The starting design, an antibody Fv, sat against the Gnk2-homologous domain of putative cysteine-rich receptor-like protein kinase 31 from Arabidopsis thaliana. Nothing was measured: structures and outcomes alike are computed predictions.

Target sequence: QKCGESVFFRPNGNYDTNRRLVLSTLASNVSSQNNRFYNVSVGEGAGRIYALGLCIPGSDPRVCSDCIQLASQGLLQTCPNQTDSFYWTGDNADKTLCFVRYSNNSF

Starting design: VH: EVQLVQSGAEVKKPGASVKVSCKASGYTFNVDIIHWVRQAPGQGLEWIGGILLIPEKAYYRRKFQGRVTMTADTSTSTVYMELSSLRSEDTAVYYCARYGFGYSTNVSSIPYWGQGTLVTVSS VL: DVQVTQSPSSLSASVGDRVTITCRSSQSLTHSDSSIYFSWYLHKPGKAPQLLIYDVSKRASGVPDRFSGSGSGTDFTLTISSLQPEDFATYYCLQAKASSYTFGQGTKVEIK

This is the structural model for those sequences.
């Protein structure tokens, strides 16, 4: 739910290409590899991006994957050129909580 | 080795608040959940809630909603649980326990526990 | 919240006995990928709880072969095939579905 406000990338450059790549793959990797968790980095130098997807423990893997997919798409739509952005969805109620972040700095 | 070290025992009066700390060590800081569990005298284990460390986000059992606050200080690898409006039935040993994302263990696996903190609420 | 009922509440047994403890949940704990996040803990006075079984039937590191878990859906069982003196403790099951954790009420195992 927050787009970074201090550093911006050029749309369709290497960083943006890598950003779209990692965000397109988080949902499937969160459920298949690390059981509600996946981190990754792609690219080198100024194009290097770090990304993380996770769901709160106890969530259904399919619900978790769907949540990550929607959060990733939301970041692409809401944060068009920010180098560090995150999307946190759900609450303490009955909803699955999931988190997606990407950054040009390792975290 | 992974260690969770909790603050010392507390004695409180009804209506007060208590804040228990849990310092983690023995691993590279990463994405974790710290759970809080208590056991009142003669009772079983009771899950209070958990806190995700990055991003800092707590979630609580409904029974405790409104009375409990969990926070973290990632610079010191310390988690806090504060319970307010204390009653005599809150007398218990309070445990912190760690689930680390990125391990091969499943979500029901909580292998690392603190030593416990006795909180006594007496008038 | 998911409710979990554990039985018996206590039992007395001799060294070498086979001990069976059960938990029943108020709803199925099976996820869409057929996984079940259900575990068993041992707790002794003055010590922190110790993980015994996770993922229904998988033994945690260092847990002896005499401990086994089984179950599916709503019914789960912990078995100690040959009770040892160090197994005198209270045992708890734990369910972890729907971002909420619920312990069973506990089973106190006393050695005769």
């Amino acid at each position: 739910q927050k787009c970074g406000e201090s550093v911006f990338f050029r749309p369709n450059g290497n960083y943006d290409t890598n950003r779209r790549l990692v965000l397109s793959t988080l949902a499937s990797n969160v459920s298949s590899q690390n059981n509600r968790f996946y981190n990754v980095s792609v690219g080198e130098g100024a194009g290097r991006i770090y990304a993380l997807g996770l769901c709160i423990p106890g969530s259904d893997p399919r619900v978790c994957s769907d949540c990550i997919q929607l959060a990733s798409q939301g970041l692409l739509q809401t944060c068009p050129n920010q180098t560090d952005s995150f999307y946190w969805t759900g609450d303490n109620a009955d909803k699955t909580l999931c988190f997606v972040r990407y950054s040009n700095n390792s975290f | 080795e992974v260690q969770l070290v909790q603050s010392g025992a507390e004695v409180k009066k009804p209506g007060a608040s208590v804040k228990v700390s849990c310092k983690a060590s023995g691993y590279t800081f990463n994405v974790d959940i710290i759970h809080w569990v208590r056991q009142a005298p003669g009772q079983g284990l009771e899950w209070i809630g958990g806190i995700l460390l990055i991003p800092e986000k707590a979630y609580y059992r409904r029974k405790f909603q409104g009375r409990v606050t969990m926070t973290a200080d990632t610079s010191t690898s310390t988690v806090y649980m504060e319970l307010s409006s204390l009653r005599s039935e809150d007398t218990a040993v309070y445990y912190c326990a760690r689930y680390g994302f990125g391990y091969s263990t499943n979500v029901s696996s909580i292998p690392y526990w603190g030593q416990g903190t006795l909180v006594t609420v007496s008038s | 919240d998911v409710q979990v009922t554990q039985s018996p509440s206590s039992l007395s047994a001799s060294v070498g006995d086979r001990v069976t403890i059960t938990c029943r949940s108020s709803q199925s704990l099976t996820h869409s990928d057929s996984s079940i996040y259900f575990s068993w803990y041992l707790h002794k006075p003055g010590k922190a709880p110790q993980l015994l079984i996770y993922d229904v039937s998988k033994r945690a590191s260092g847990v002896p072969d005499r401990f086994s878990g089984s179950g599916s859906g709503t019914d789960f069982t912990l078995t100690i095939s040959s009770l040892q003196p160090e197994d005198f403790a209270t045992y708890y099951c734990l369910q972890a579905k729907a971002s909420s954790y619920t312990f069973g009420q506990g089973t106190k195992v006393e050695i005769k």

Numbering runs sequentially along each chain. Binder residues are marked heavy or light, and all others are the target's.

The heavy chain made mostly nonpolar contacts: CDR-H2 covered Leu54, Ile56, Trp88 and Phe99, while CDR-H1 and CDR-H3 met Phe37 and Pro57. The light chain faced loops, resting on Pro61 and hydrogen-bonding to Arg36, Gly58 and Asp60.

Step 1, heavy Tyr103Gln, was flagged as a slight gain in predicted affinity. Neither side chain kept a steady contact from this CDR-H3 position, so the interface offered no explanation. The variant became the running best.

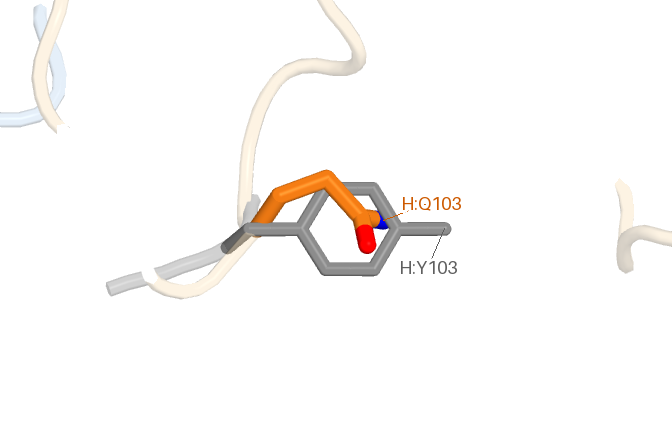
Heavy Tyr103Gln, with the old side chain gray and the new orange; target residues, blue in close-ups, are too distant to appear. These views use one predicted model apiece and draw its polar contacts as dashes; a bond that most other predictions lack is treated as absent in the text.

Step 2 combined heavy Ile54Val, heavy Pro55Ile and light His31Tyr, and modelled binding moved upward. In CDR-H2, heavy Val54 settled against Phe99, which isoleucine had only grazed, and heavy Ile55 covered Trp88 as well as Phe99. Branched aliphatic side chains plausibly suited these aromatic faces. In CDR-L1, light Tyr31 kept histidine's bond to the Gly58 backbone and added contact with Ser59, although hydrogen bonds to Asp60 were lost. All three swaps were carried forward, their separate contributions unknown.

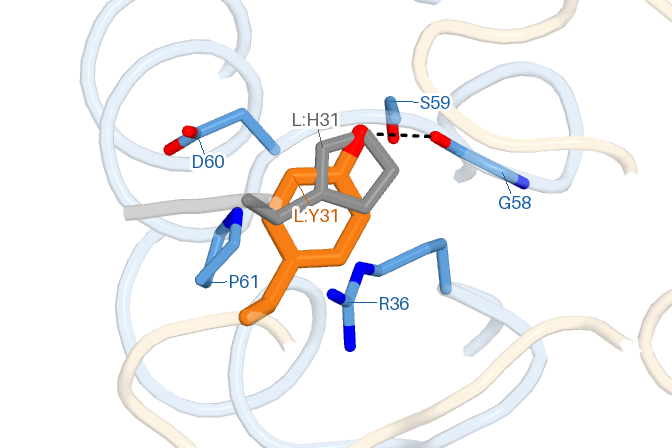
Light His31Tyr beside target Arg36, Gly58, Ser59, Asp60 and Pro61.

Step 3 examined heavy Glu56Gly, heavy Val107Ile and light Ala98Pro, and the result was a large loss in predicted binding. In CDR-L3, light Ala98 had bonded backbone to backbone with Gly58. Proline, which lacks an amide hydrogen, lost that bond. This may have outweighed the new packing of heavy Ile107 on Asn35 and Pro57. Heavy position 56 made no lasting contact either way.

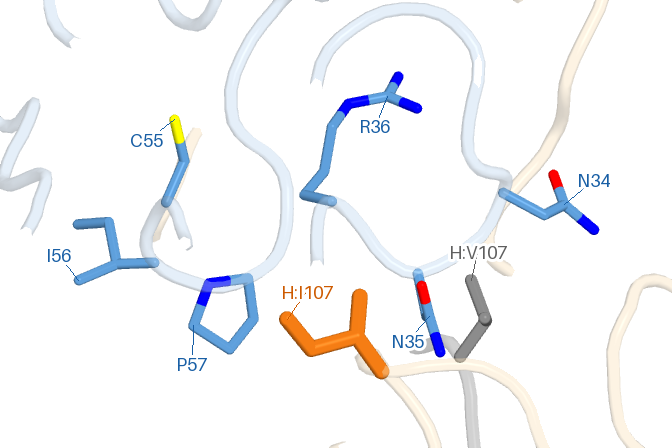
Heavy Val107Ile near target Asn34, Asn35 and Pro57.

After step 4, heavy Ile33Val, heavy Val107Ser and light Tyr37Arg, predicted affinity stood about level with the running best. Heavy Val33 kept Pro57 but lost Ile56, while heavy Ser107 leaned on Asn34. Light Arg37 retained a bond to the Asn34 backbone but put positive charge beside Arg36, which lost its salt bridge to light Asp33. A new bond from heavy Tyr99 to the Asn35 backbone may have compensated. The swaps were not kept.

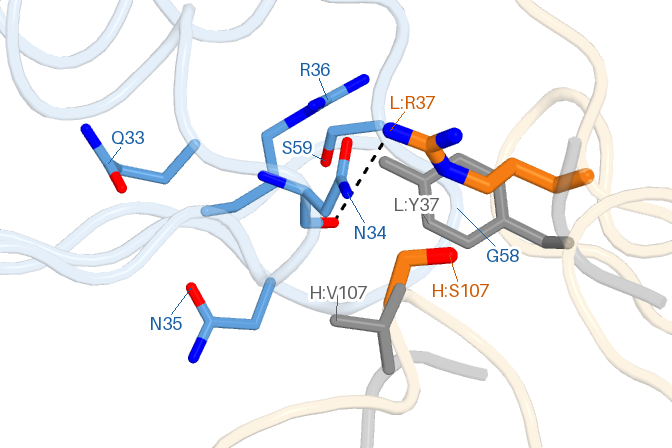
Light Tyr37Arg and heavy Val107Ser with target Asn34, Asn35, Arg36 and Gly58.

Step 5, heavy Ser104Glu, light Ser35Lys and light Ser99Thr, was flagged as leaving predicted affinity about unchanged. Heavy Glu104 bonded to Asn35 through its backbone, and light position 35 switched its hydrogen bond from Arg36 to Asn34. Light Thr99 preserved the backbone pairing with Gly58 but lost serine's bond to Pro57. These exchanges apparently cancelled, and none was retained.

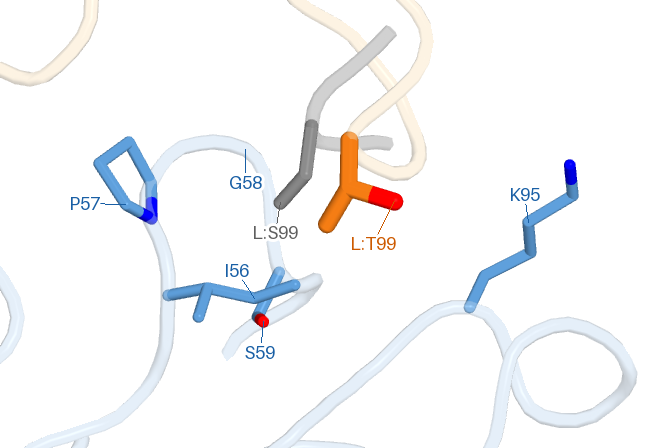
Light Ser99Thr against target Ile56, Pro57, Gly58 and Lys95.

Step 6 brought heavy Val107Gln, light Ser35Asp and light Tyr37Leu, and computed binding rose. Where valine had only brushed Asn34 and Asn35, heavy Gln107 reached between two target loops and bonded to the backbones of Asn34 and Gly58. Glutamine suits such bridging because its amide both donates and accepts hydrogen bonds. Light Asp35 turned a hydrogen bond with Arg36 into a salt bridge, taking over from light Asp33. Light Leu37 gave up tyrosine's hydrogen bonds but stayed against Gly58. This became the running best.

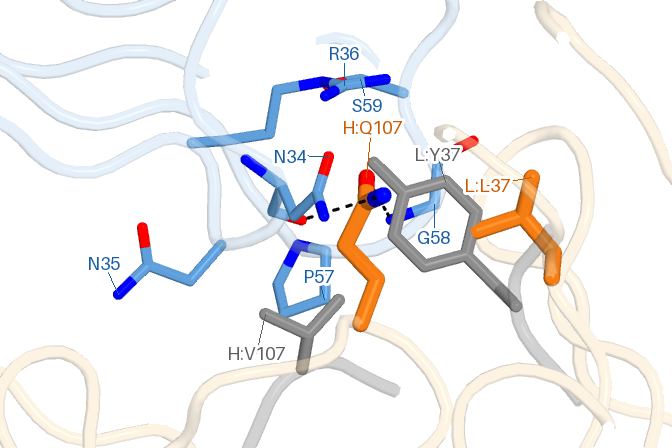
Heavy Val107Gln and light Tyr37Leu among target Asn34, Asn35, Arg36, Pro57 and Gly58.

Step 7 tested heavy Gly102Ser, heavy Ser108Asn and light Asp35Asn, giving a loss in predicted binding. The two CDR-H3 positions, previously little engaged, gained hydrogen bonds to Asn35 and Asn34. Neutral light Asn35, however, traded the Arg36 salt bridge for a bond to the Asn34 backbone. Removing that charge may have mattered, even though light Asp33 resumed pairing with Arg36.

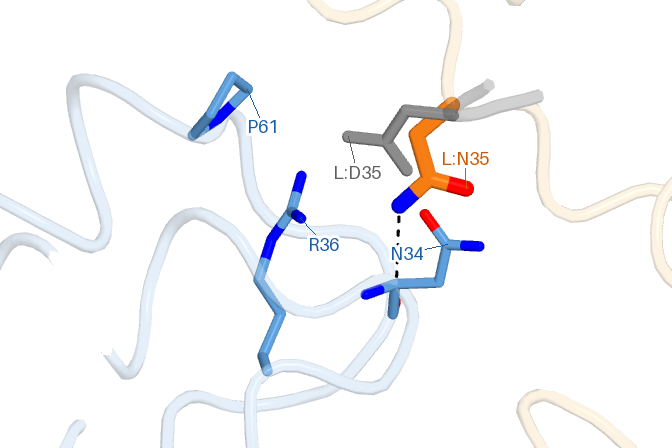
Light Asp35Asn with target Asn34, Arg36 and Pro61.

After step 8, heavy Ile55Phe, heavy Thr105Leu and light Ala96His, expected affinity stood far below the running best. Heavy Phe55 extended its packing to Leu97 and Cys98, light His96 gained bonds to the Pro57 and Gly58 backbones, and heavy Leu105 lost only glancing contacts. These changes did not explain the drop. Added bulk may have disturbed the fit elsewhere, since heavy-chain contacts with Leu54 and Lys95 were lost.

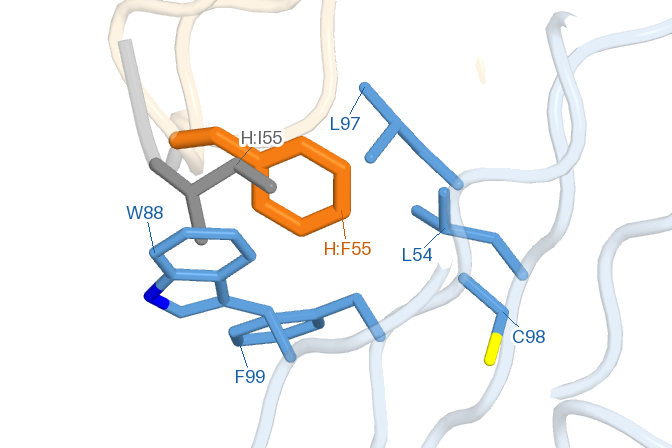
Heavy Ile55Phe beside target Trp88, Leu97, Cys98 and Phe99.

Step 9, heavy Gln107Leu, light Asp35Gly and light Ser99Phe, was flagged as a large loss in predicted affinity. Leucine could not reproduce glutamine's bridging bonds, and glycine offered Arg36 no charge. Light Phe99 touched Pro57 but lost serine's bonds to the backbone from Pro57 to Ser59. The binder shifted on the target, plausibly because several polar anchors went at once.

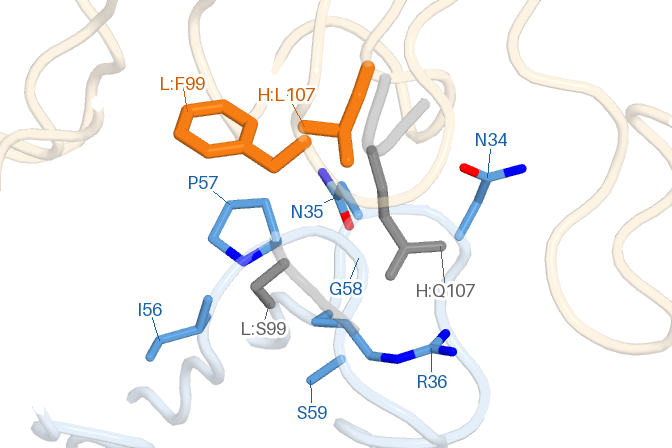
Heavy Gln107Leu and light Ser99Phe with target Asn34, Asn35, Pro57, Gly58 and Ser59.

With step 10, heavy Ala58Arg, heavy Ser104Leu and light Tyr31Leu, modelled binding moved sharply downward. Light Tyr31 had lain along Ser59 to Pro61, bonding to the Gly58 and Asp60 backbones, whereas leucine merely skimmed that loop. Heavy Arg58 lost alanine's backbone bond to Asn92, while heavy Leu104 kept the one to Asn35. Either lost anchor could have contributed.

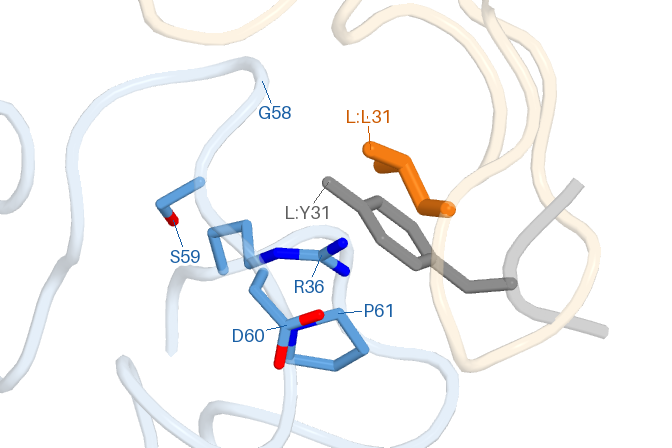
Light Tyr31Leu near target Gly58, Ser59, Asp60 and Pro61.

Step 11 examined the reversion light Leu37Tyr alone, and the result was a slight loss in computed binding. Tyrosine still met Gly58 and regained its bond to Arg36, but the salt bridge moved from light Asp35 to light Asp33, and heavy Gln107 lost its bond to Gly58. The smaller leucine seemed to accommodate its neighbours better, and it stayed.

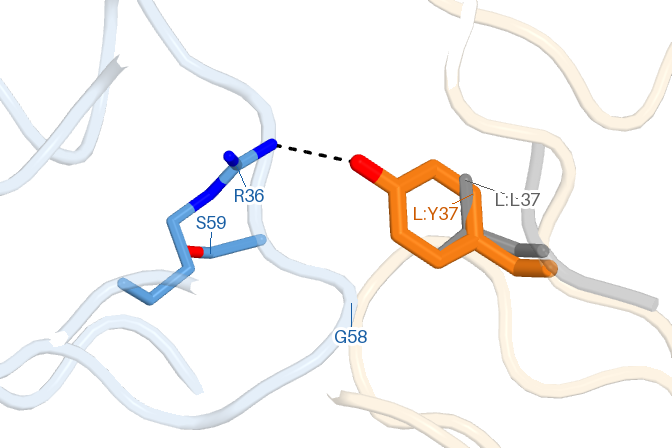
Light Leu37Tyr beside target Arg36, Gly58 and Ser59.

After step 12, heavy Ile33Thr, light Asp35Pro and light Ser99Thr, predicted affinity lay far below the running best. The replaced residues had held Pro57, Arg36 and the backbone around Gly58, respectively. The variant could not be placed reliably on the target, so its contacts could not explain the loss.

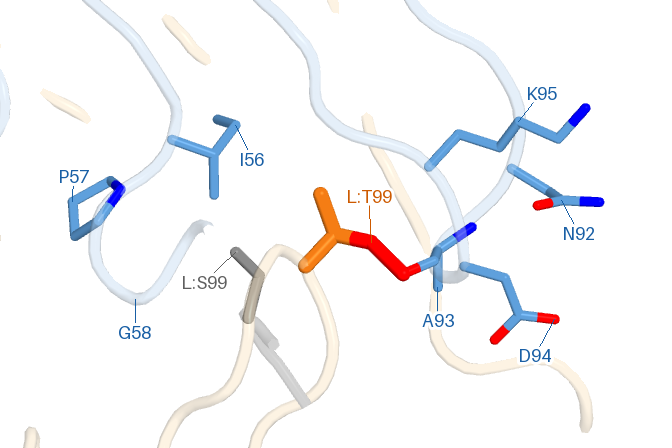
Light Ser99Thr with target Ile56, Pro57, Gly58, Asn92 and Lys95.

Step 13, heavy Lys57Tyr, was flagged as a probable loss in predicted affinity. Lysine had lain against Trp88, as its long hydrocarbon stem allows, whereas tyrosine met Ile56 and Leu97. Backbone bonds from heavy Ala58 to Asn92 and heavy Tyr60 to Lys95 disappeared, suggesting that the ring displaced this stretch of chain. Lysine stayed.

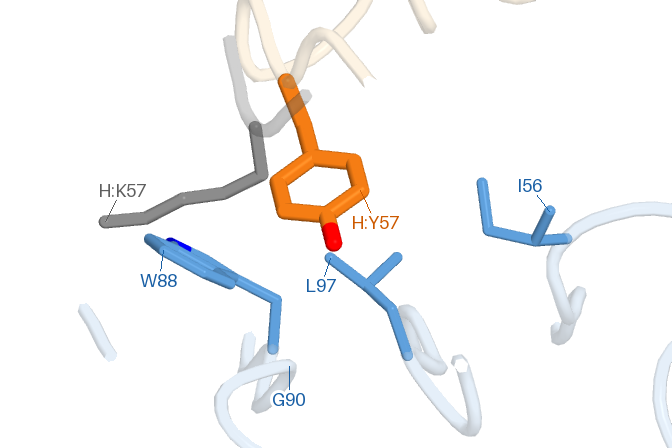
Heavy Lys57Tyr among target Ile56, Trp88, Gly90 and Leu97.

Step 14 introduced heavy Ile33Thr, heavy Gln107Val and light Asp35Ser, and modelled binding fell steeply. Heavy Thr33 still rested on Pro57, but heavy Val107 scarcely reached Asn35, and light Ser35 bonded to Asn34 instead of pairing with Arg36. Losing the glutamine's bonds and the salt bridge together was a likely cause.

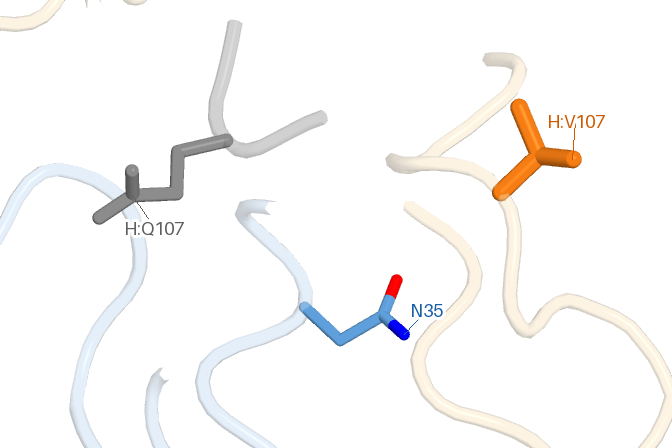
Heavy Gln107Val near target Asn35, with the old binder laid onto the new pose.

Step 15 tested heavy Tyr99Ala, light Ser100Phe and light Tyr101Trp, giving a large loss in expected binding. Alanine removed a ring that had covered Pro57, and the CDR-L3 swaps enlarged residues that had only grazed Lys95 and Pro57. No dependable arrangement of the complex emerged, so lost packing and crowding remained guesses.

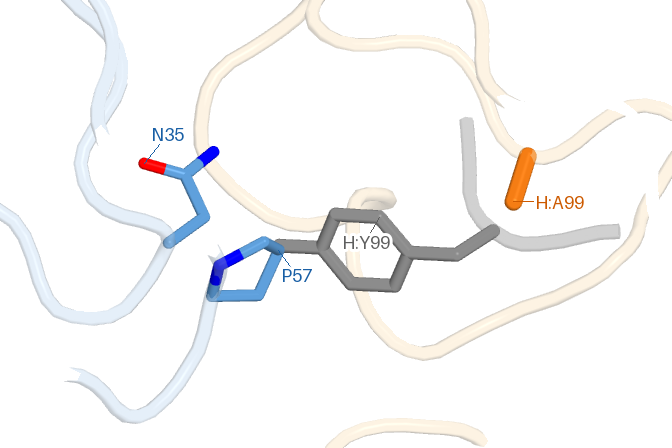
Heavy Tyr99Ala with target Asn35 and Pro57.

The best design overall came from step 6 and was predicted to bind far better than the start, with a confidently modelled interface. It carried heavy Ile54Val, Pro55Ile, Tyr103Gln and Val107Gln, and light His31Tyr, Ser35Asp and Tyr37Leu.

Final design: VH: EVQLVQSGAEVKKPGASVKVSCKASGYTFNVDIIHWVRQAPGQGLEWIGGILLVIEKAYYRRKFQGRVTMTADTSTSTVYMELSSLRSEDTAVYYCARYGFGQSTNQSSIPYWGQGTLVTVSS VL: DVQVTQSPSSLSASVGDRVTITCRSSQSLTYSDSDILFSWYLHKPGKAPQLLIYDVSKRASGVPDRFSGSGSGTDFTLTISSLQPEDFATYYCLQAKASSYTFGQGTKVEIK

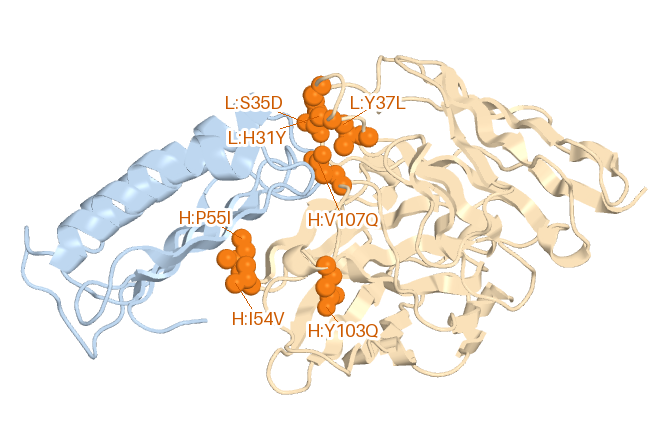
The final complex, with the target pale blue, the binder pale orange and side chains changed from the start as orange spheres.

Against this target, the predictions favored nonpolar packing on the strands: heavy Leu52, Val54 and Ile55 over the target's Leu54, Trp88 and Phe99. Heavy Ile33, Tyr99 and Phe101 likewise covered the target's Pro57. Along the loops, they favored hydrogen bonds to the target backbone from a long amide at heavy 107, tyrosine at light 31, and small residues at light 98 and 99. They also favored an acid at light 35 for Arg36, with leucine nearby at light 37.

The swaps to avoid were proline at light 98, aliphatic replacements for heavy Gln107 or light Tyr31, neutral replacements for light Asp35, added bulk in CDR-L3, and probably tyrosine at heavy 57. Most were tested in groups, so their individual effects remained inferences.